Mutating a minibinder against the energy transducer TonB

The starting design is a 65-residue minibinder that lies against TonB from Rheinheimera sp., pairing its fourth strand with a strand of the target. The structures and binding effects described here all come from computation, and none has been measured.

The target sequence, possibly a single domain of the protein, is: MKKSCLLLVSAIISSSACSNLNQSSEIEYLDLVGDKEAVESYWVVDRVVVPGYPATAGKNGISGCVEFTLIIDANGKPQNMAVIKSFPGSTFNKKAYEALRKFRWAPGASNTQKQPVLTTIQLDFTTQKSVNHAEAYSACKI

The starting binder sequence is: EEYIEIKFDAYTLRKENGEKSFSITFRYRKDEDGKRLRIEVHIKDNNRISFTYTLEDEEEEEEEE

Computed backbone of the complex, before any changes:
Amino acid sequence: MKKSCLLLVSAIISSSACSNLNQSSEIEYLDLVGDKEAVESYWVVDRVVVPGYPATAGKNGISGCVEFTLIIDANGKPQNMAVIKSFPGSTFNKKAYEALRKFRWAPGASNTQKQPVLTTIQLDFTTQKSVNHAEAYSACKI
Amino acid sequence: EEYIEIKFDAYTLRKENGEKSFSITFRYRKDEDGKRLRIEVHIKDNNRISFTYTLEDEEEEEEEE
Repeated sequence: MKKSCLLLVSAIISSSACSNLNQSSEIEYLDLVGDKEAVESYWVVDRVVVPGYPATAGKNGISGCVEFTLIIDANGKPQNMAVIKSFPGSTFNKKAYEALRKFRWAPGASNTQKQPVLTTIQLDFTTQKSVNHAEAYSACKI
Repeated sequence: EEYIEIKFDAYTLRKENGEKSFSITFRYRKDEDGKRLRIEVHIKDNNRISFTYTLEDEEEEEEEE
């Protein structure tokens, strides 16, 4: 029953009929997790920081990925970053987080309101001689 | 501290004709012995960035011309 937004109570992040309204504690945002193609109309990445590669993973030829949810705020900065998928295990999580928190986005051409959005981003880590290529492909499509 | 930052004009990097990915290659010397870390950055679809790390020349592999 996605039409029943009345229960969202303030305490819950609900998918109400007002649908993009959230009760998160800090930032009102438009939920674009289900519509990743729309993100580009609102925000386009314009600063990328290259993650460090975990030393053990680099030496052992391990590739992987980390996917986050995040809010891109009105200043084009990431907020509320949370890991929602990672492989293998938490191997890349710290390095991915340390890089992603320094990313910046510029407003898309028609985003004059600087509308904050909730979205996801996946960061892939690959090395030249990956010994776990099949597993990384299965988990991360890399 | 130990990070490489890439700042670019995202609008300039994307062609209106559908180029959705873009890559930049760095060669970075970790010390004076000529070891180089090549990093390729691929901005794939809107929500995915891939980093490929290649350590060149720890064992003189670049003489393969």

The binder's fourth strand makes backbone hydrogen bonds along target residues Q122 to Q128, while its I49 and F51 rest on hydrophobic side chains. Its N-terminal segment runs along target D46 to V50, and the loop before the fourth strand meets target K36 and E40. Mutations always refer to the binder, and each mutant is built from, and compared with, the best design so far.

The first mutant, Y3V, I6M and I49N, is computed to be strongly unfavorable. It yields no reliable model of the complex. Binder Y3 and I6 had rested on target V49 and V50, and I49 on target F103 and I121. A polar asparagine plausibly suits that last hydrophobic patch poorly, though the three effects cannot be separated.

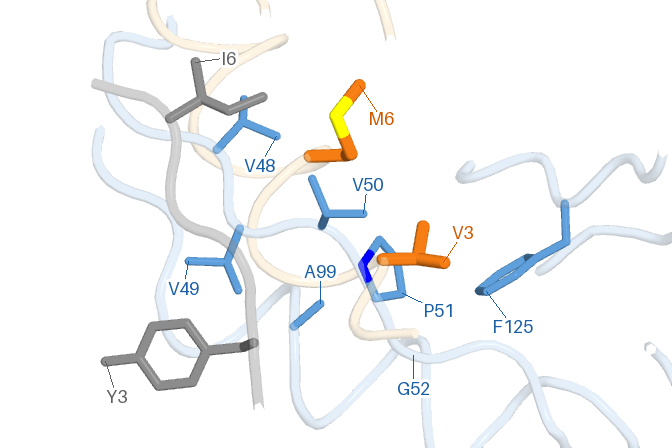
I6M and Y3V are overlaid on the earlier pose near target V48 to G52, with old side chains gray, new ones orange and target residues blue. The close-ups each come from a single predicted structure, whose polar contacts are dashed; the text counts only contacts that most of the models share.

K7M, F8D and K15V together are favored by the calculation and are kept. The binder shifts: position 8 leaves target D46 and V48, M7 settles against target V50, and V15 in the first strand pairs its backbone with target D46. Binder Y11 also pairs with target V50, so the first strand now holds the edge that the N-terminal segment occupied. Valine's preference for strands may help.

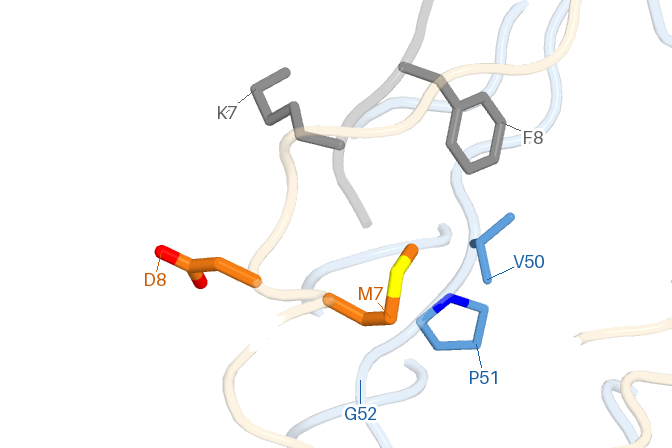
F8D and K7M are shown near target V50, P51 and G52, with the old binder overlaid on the new pose.

Adding I4Y, R14E and S50H makes little predicted difference, and they are dropped. Binder H50 hydrogen-bonds to target D124 as serine did, and Y4 reaches target Y53. Position 14 merely trades one like-charged neighbor, target R47, for another, target D46.

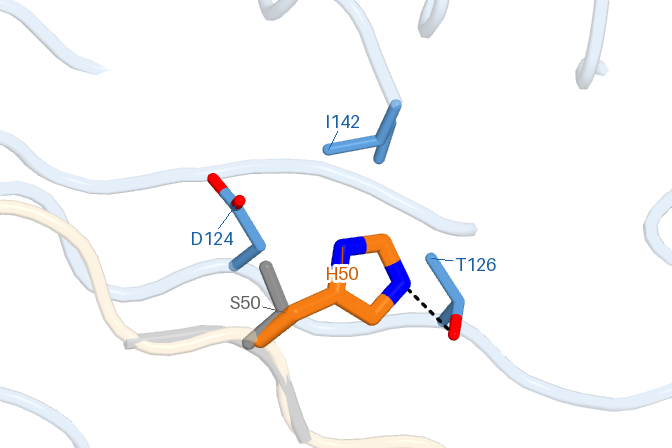
S50H is shown with target D124, T126 and I142.

E2N is computed to be neutral and is not retained. The glutamate only grazed target K59, and the asparagine finds no lasting partner.

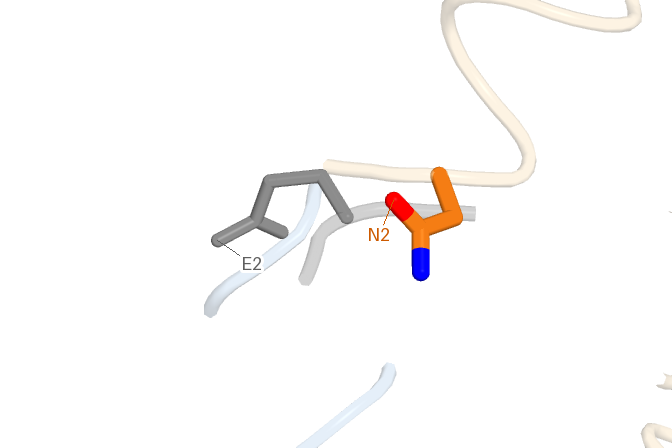
E2N is shown with the old binder overlaid on the new pose and no target residue close enough to draw.

For I39T, V41I and S50L, the predicted effect is strongly negative. No dependable pose emerges. Threonine puts a polar group where binder I39 met target V50, and leucine cannot replace the hydrogen bond from binder S50 to target D124. Either could contribute, as could the added bulk at position 41, near target V48.

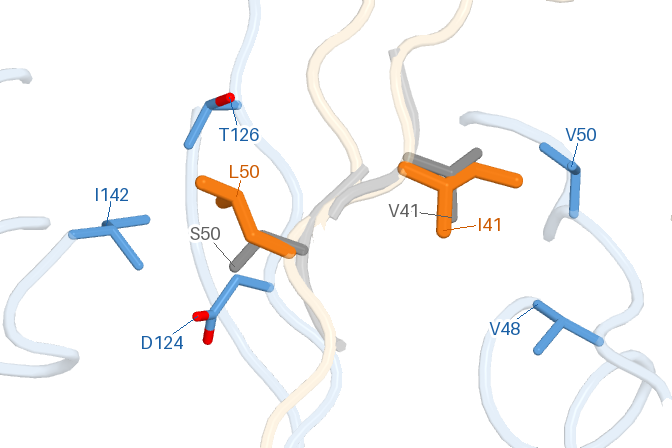
S50L and V41I are shown with target V48, V50, D124 and T126.

N46A is expected to enhance affinity and is carried forward. The asparagine lay against target E40 alone, whereas alanine contacts target K36, V39 and E40 and hydrogen-bonds to E40 through its backbone. Neighboring binder D45 gains a salt bridge with target K36. The loop appears to seat more closely, and this gain belongs to a single mutation.

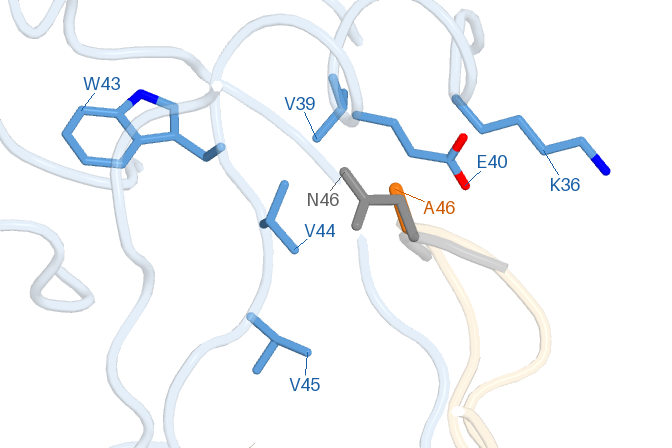
N46A is shown beside target K36, V39 and E40.

The calculation disfavors M7Y, I39L and D45G. Binder L39 still touches target V50, but Y7 loses methionine's contact there. Glycine removes the salt bridge with target K36 and may also loosen the adjoining loop.

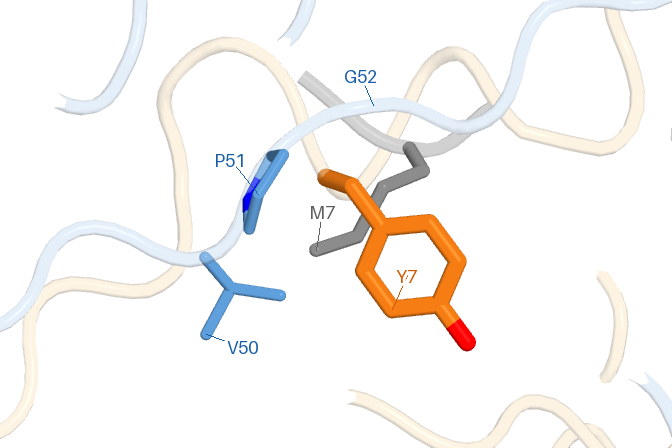
M7Y is shown near target V50, P51 and G52.

A46V, R48K, F51L and T52V are expected to reduce affinity sharply. Binder L51 keeps its strand pairing but loses the ring's contacts with target V48, V50 and L123, suggesting an underfilled hydrophobic site. Binder K48 still pairs with target D124 but no longer bonds to the backbone of target C140 and K141. Binder V46 loses target K36, while position 52 remains marginal.

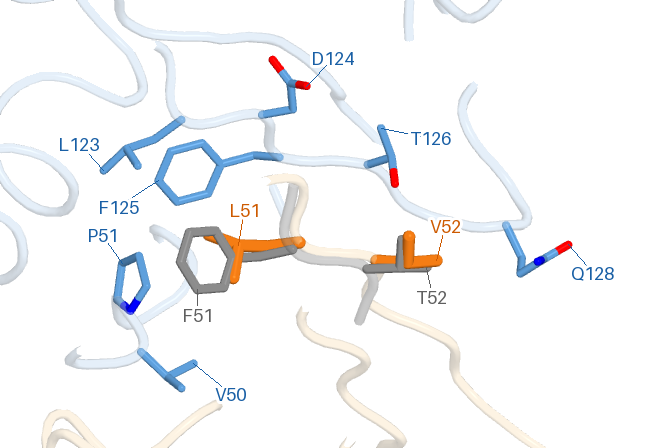
F51L and T52V are shown with target V50, P51 and L123 to T126.

With E1K, R14E and A46L, the prediction is essentially unchanged, so the best design so far stands. Binder L46 gives up alanine's close contacts, E14 forms a salt bridge with target R47, and K1 has no steady partner. Gains and losses may cancel.

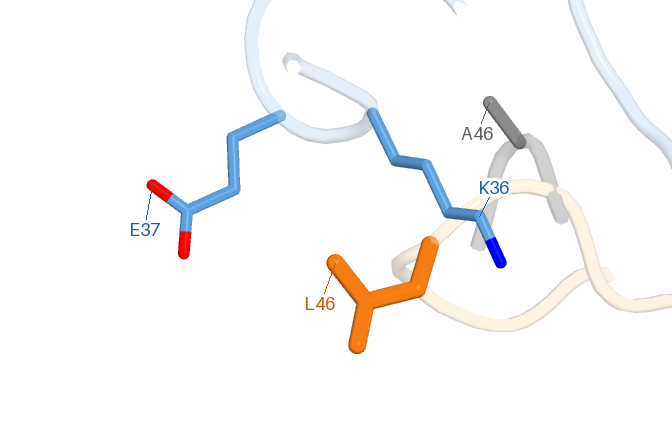
A46L is shown near target K36 and E37, with the old binder overlaid on the new pose.

D9R, Y11A and E32G are computed to be favorable and are adopted. Binder A11 preserves the backbone bond to target V50 and now packs against it too, while R9 only brushes the target and position 32 stays clear of it. Nearby, binder M7 pairs with target Y53, and D8 forms a salt bridge with target K95. Removing the bulky tyrosine may let this segment settle.

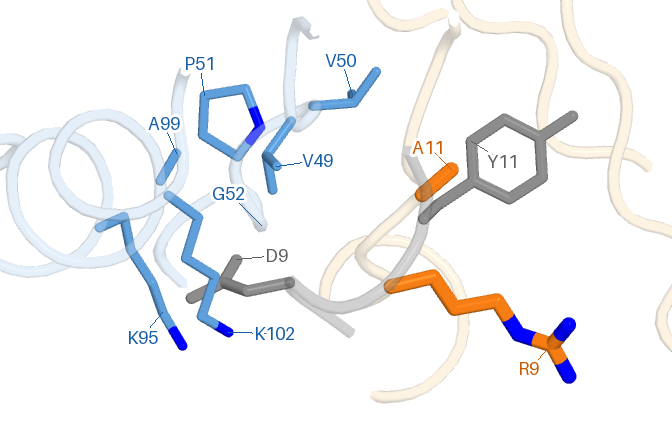
Y11A and D9R are shown with target V49 to G52, K95 and K102.

The predicted effect of R14Q, V15S, D45E and I49V is negative. The shorter binder V49 touches target L123 instead of F103 and I121, and S15 loses valine's packing and backbone bond with target D46. Binder E45 keeps its charge yet misses target K36. Removing the like charge near target R47 with Q14 evidently does not compensate.

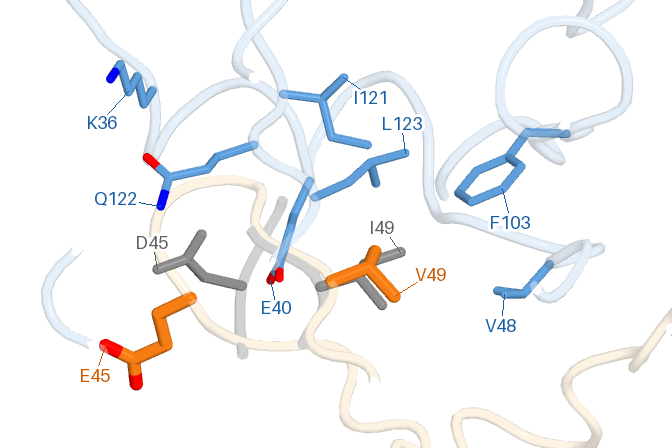
I49V and D45E are shown with target K36, F103, I121 and L123.

Y3F, R48E and Y53R come out about even in the calculation and are left behind. Binder F3 loses its hold on target G58, but R53 preserves tyrosine's main contacts, largely made through the backbone. Binder E48 replaces a salt bridge to target D124 with a like-charge approach, while bonding to target Q122. A new salt bridge from binder K44 to target D124 may offset the reversal.

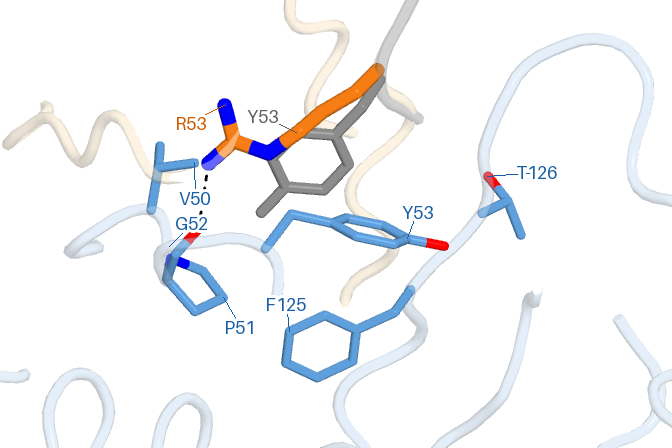
Y53R is shown with target V50 to Y53, F125 and T126.

D8E, A10Q, R14T and N17P have a positive predicted effect and join the design. The longer binder E8 keeps the salt bridge to target K95 and also reaches the backbone of target A55. Binder Q10 lies on target V49 and hydrogen-bonds to target K102. T14 removes a positive charge near target R47, and P17 makes no steady contact. Added polar reach is a plausible explanation, though no mutation is tested alone.

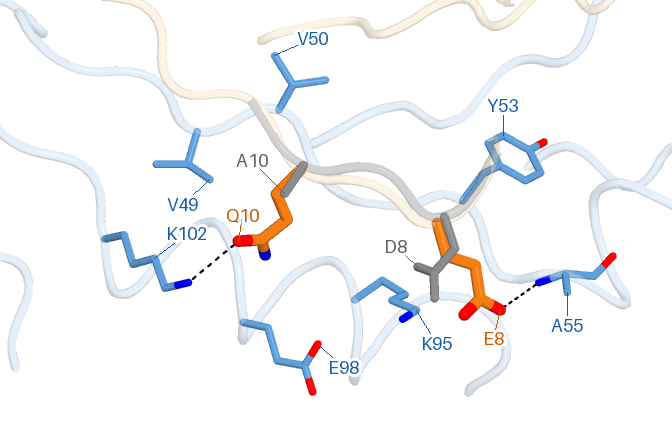
D8E and A10Q are shown with target V49, A55, K95 and K102.

The combination E8F, A11Y and T14R is disfavored by the calculation. Binder F8 moves onto target V50, abandoning target A55 and K95, and Y11 loses its backbone pairing. Binder R14 has no partner, and the N-terminal segment slides back toward target D46. Restoring aromatics at positions 8 and 11 seems to encourage an arrangement like the starting one.

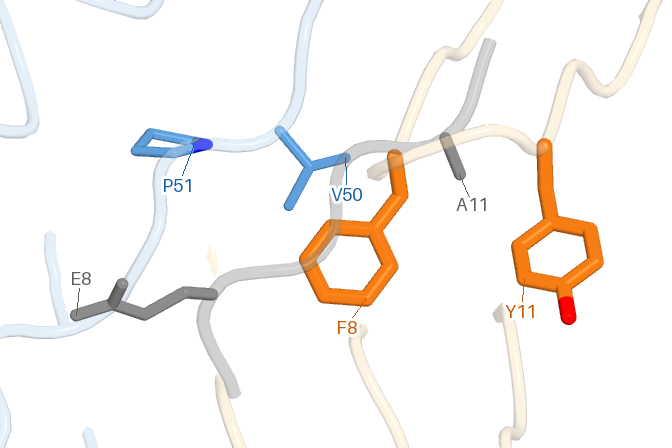
E8F and A11Y are shown near target V50 and P51, with the old binder overlaid on the new pose.

I4V, L13F and A46L are expected to leave affinity much the same and are not kept. Binder V4 loosens its contact with target A55, while F13 reproduces leucine's interactions with target V48 and V50. Binder L46 rests on target K36 and E37, so the loop can apparently accommodate a larger residue by touching elsewhere.

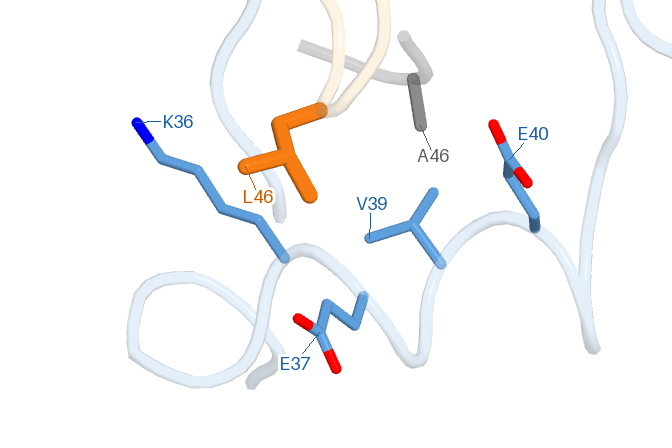
A46L is shown with target K36, E37, V39 and E40.

E8T, A11G, I39V and I49M are computed to be unfavorable. Binder T8 is short and uncharged, and loses the bonds to target A55 and K95. Binder G11 has no side chain to lay on target V50, though V39 still touches it. Binder M49 retains target F103 but exchanges I121 for V45 and V48.

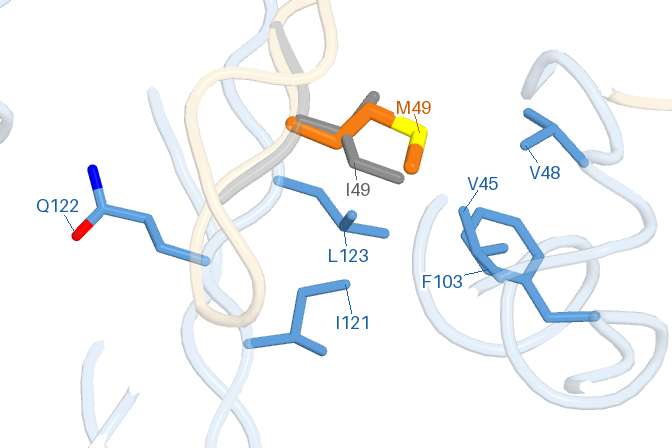
I49M is shown among target V45, V48, F103 and I121.

D45S has no appreciable predicted effect, and aspartate stays. The salt bridge to target K36 disappears, which suggests that this pair contributes little and is unlikely by itself to explain the earlier setbacks involving position 45.

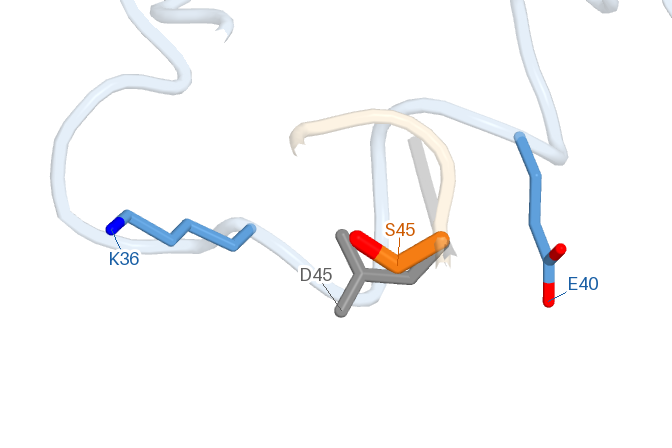
D45S is shown near target K36 and E40.

L13F, V15I, R48L and T54L are expected to reduce affinity. Binder F13 and I15 preserve the strand pairing. However, L48 cannot make arginine's bonds to target D124, C140 and K141, and L54 loses the hydrogen bond to target Q128. These polar surfaces probably suit leucine poorly.

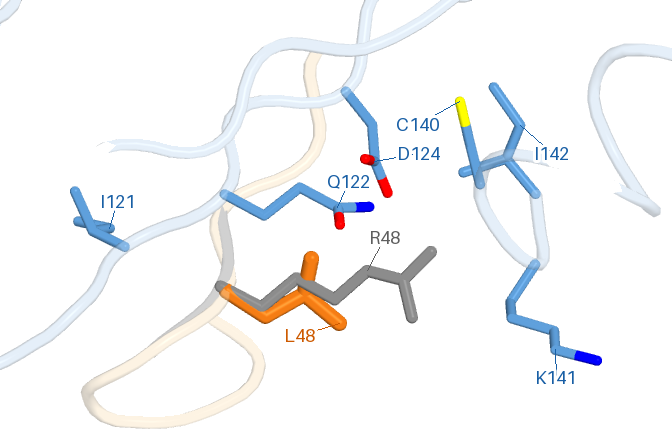
R48L is shown with target Q122, D124, C140 and K141.

The best design overall carries K7M, F8E, D9R, A10Q, Y11A, R14T, K15V, N17P, E32G and N46A, and is strongly favored over the start by the calculation, with a confidently modelled interface.

Its sequence is: EEYIEIMERQATLTVEPGEKSFSITFRYRKDGDGKRLRIEVHIKDANRISFTYTLEDEEEEEEEE

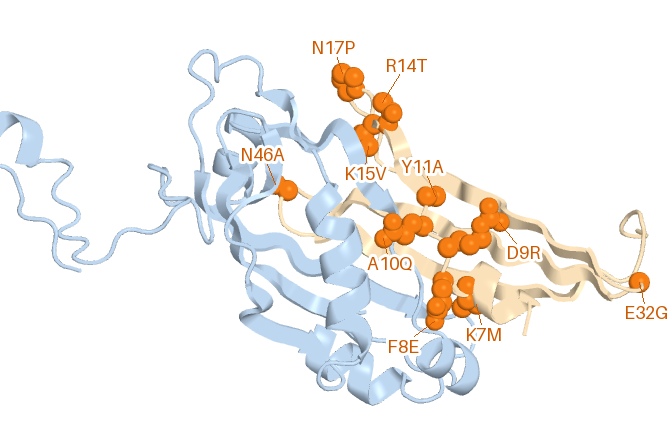
The final complex shows the target in pale blue, the binder in pale orange and the side chains that differ from the start as orange spheres.

Against this target, the predictions favor a binder that pairs with two strand edges: binder positions 11 to 15 along target D46 to V50, and positions 47 to 53 along target Q122 to Q128. Between them they favor hydrophobic packing, with binder I49 on target F103 and I121, F51 on target V48, V50 and L123, and I39 and L13 on target V50. Alanine suits binder positions 11 and 46, valine suits 15, and the long polar E8 and Q10 reach target K95 and K102.

Near target D124, the predictions favor polar side chains at binder positions 48 and 50, although neither arginine nor serine appears indispensable. Positions 2 and 45 tolerate the single polar replacements tried. The changes to avoid, judged from mutants that carry several at once, are replacing I49 or F51, placing leucine at 48 or 50, and returning aromatic bulk to 8 and 11.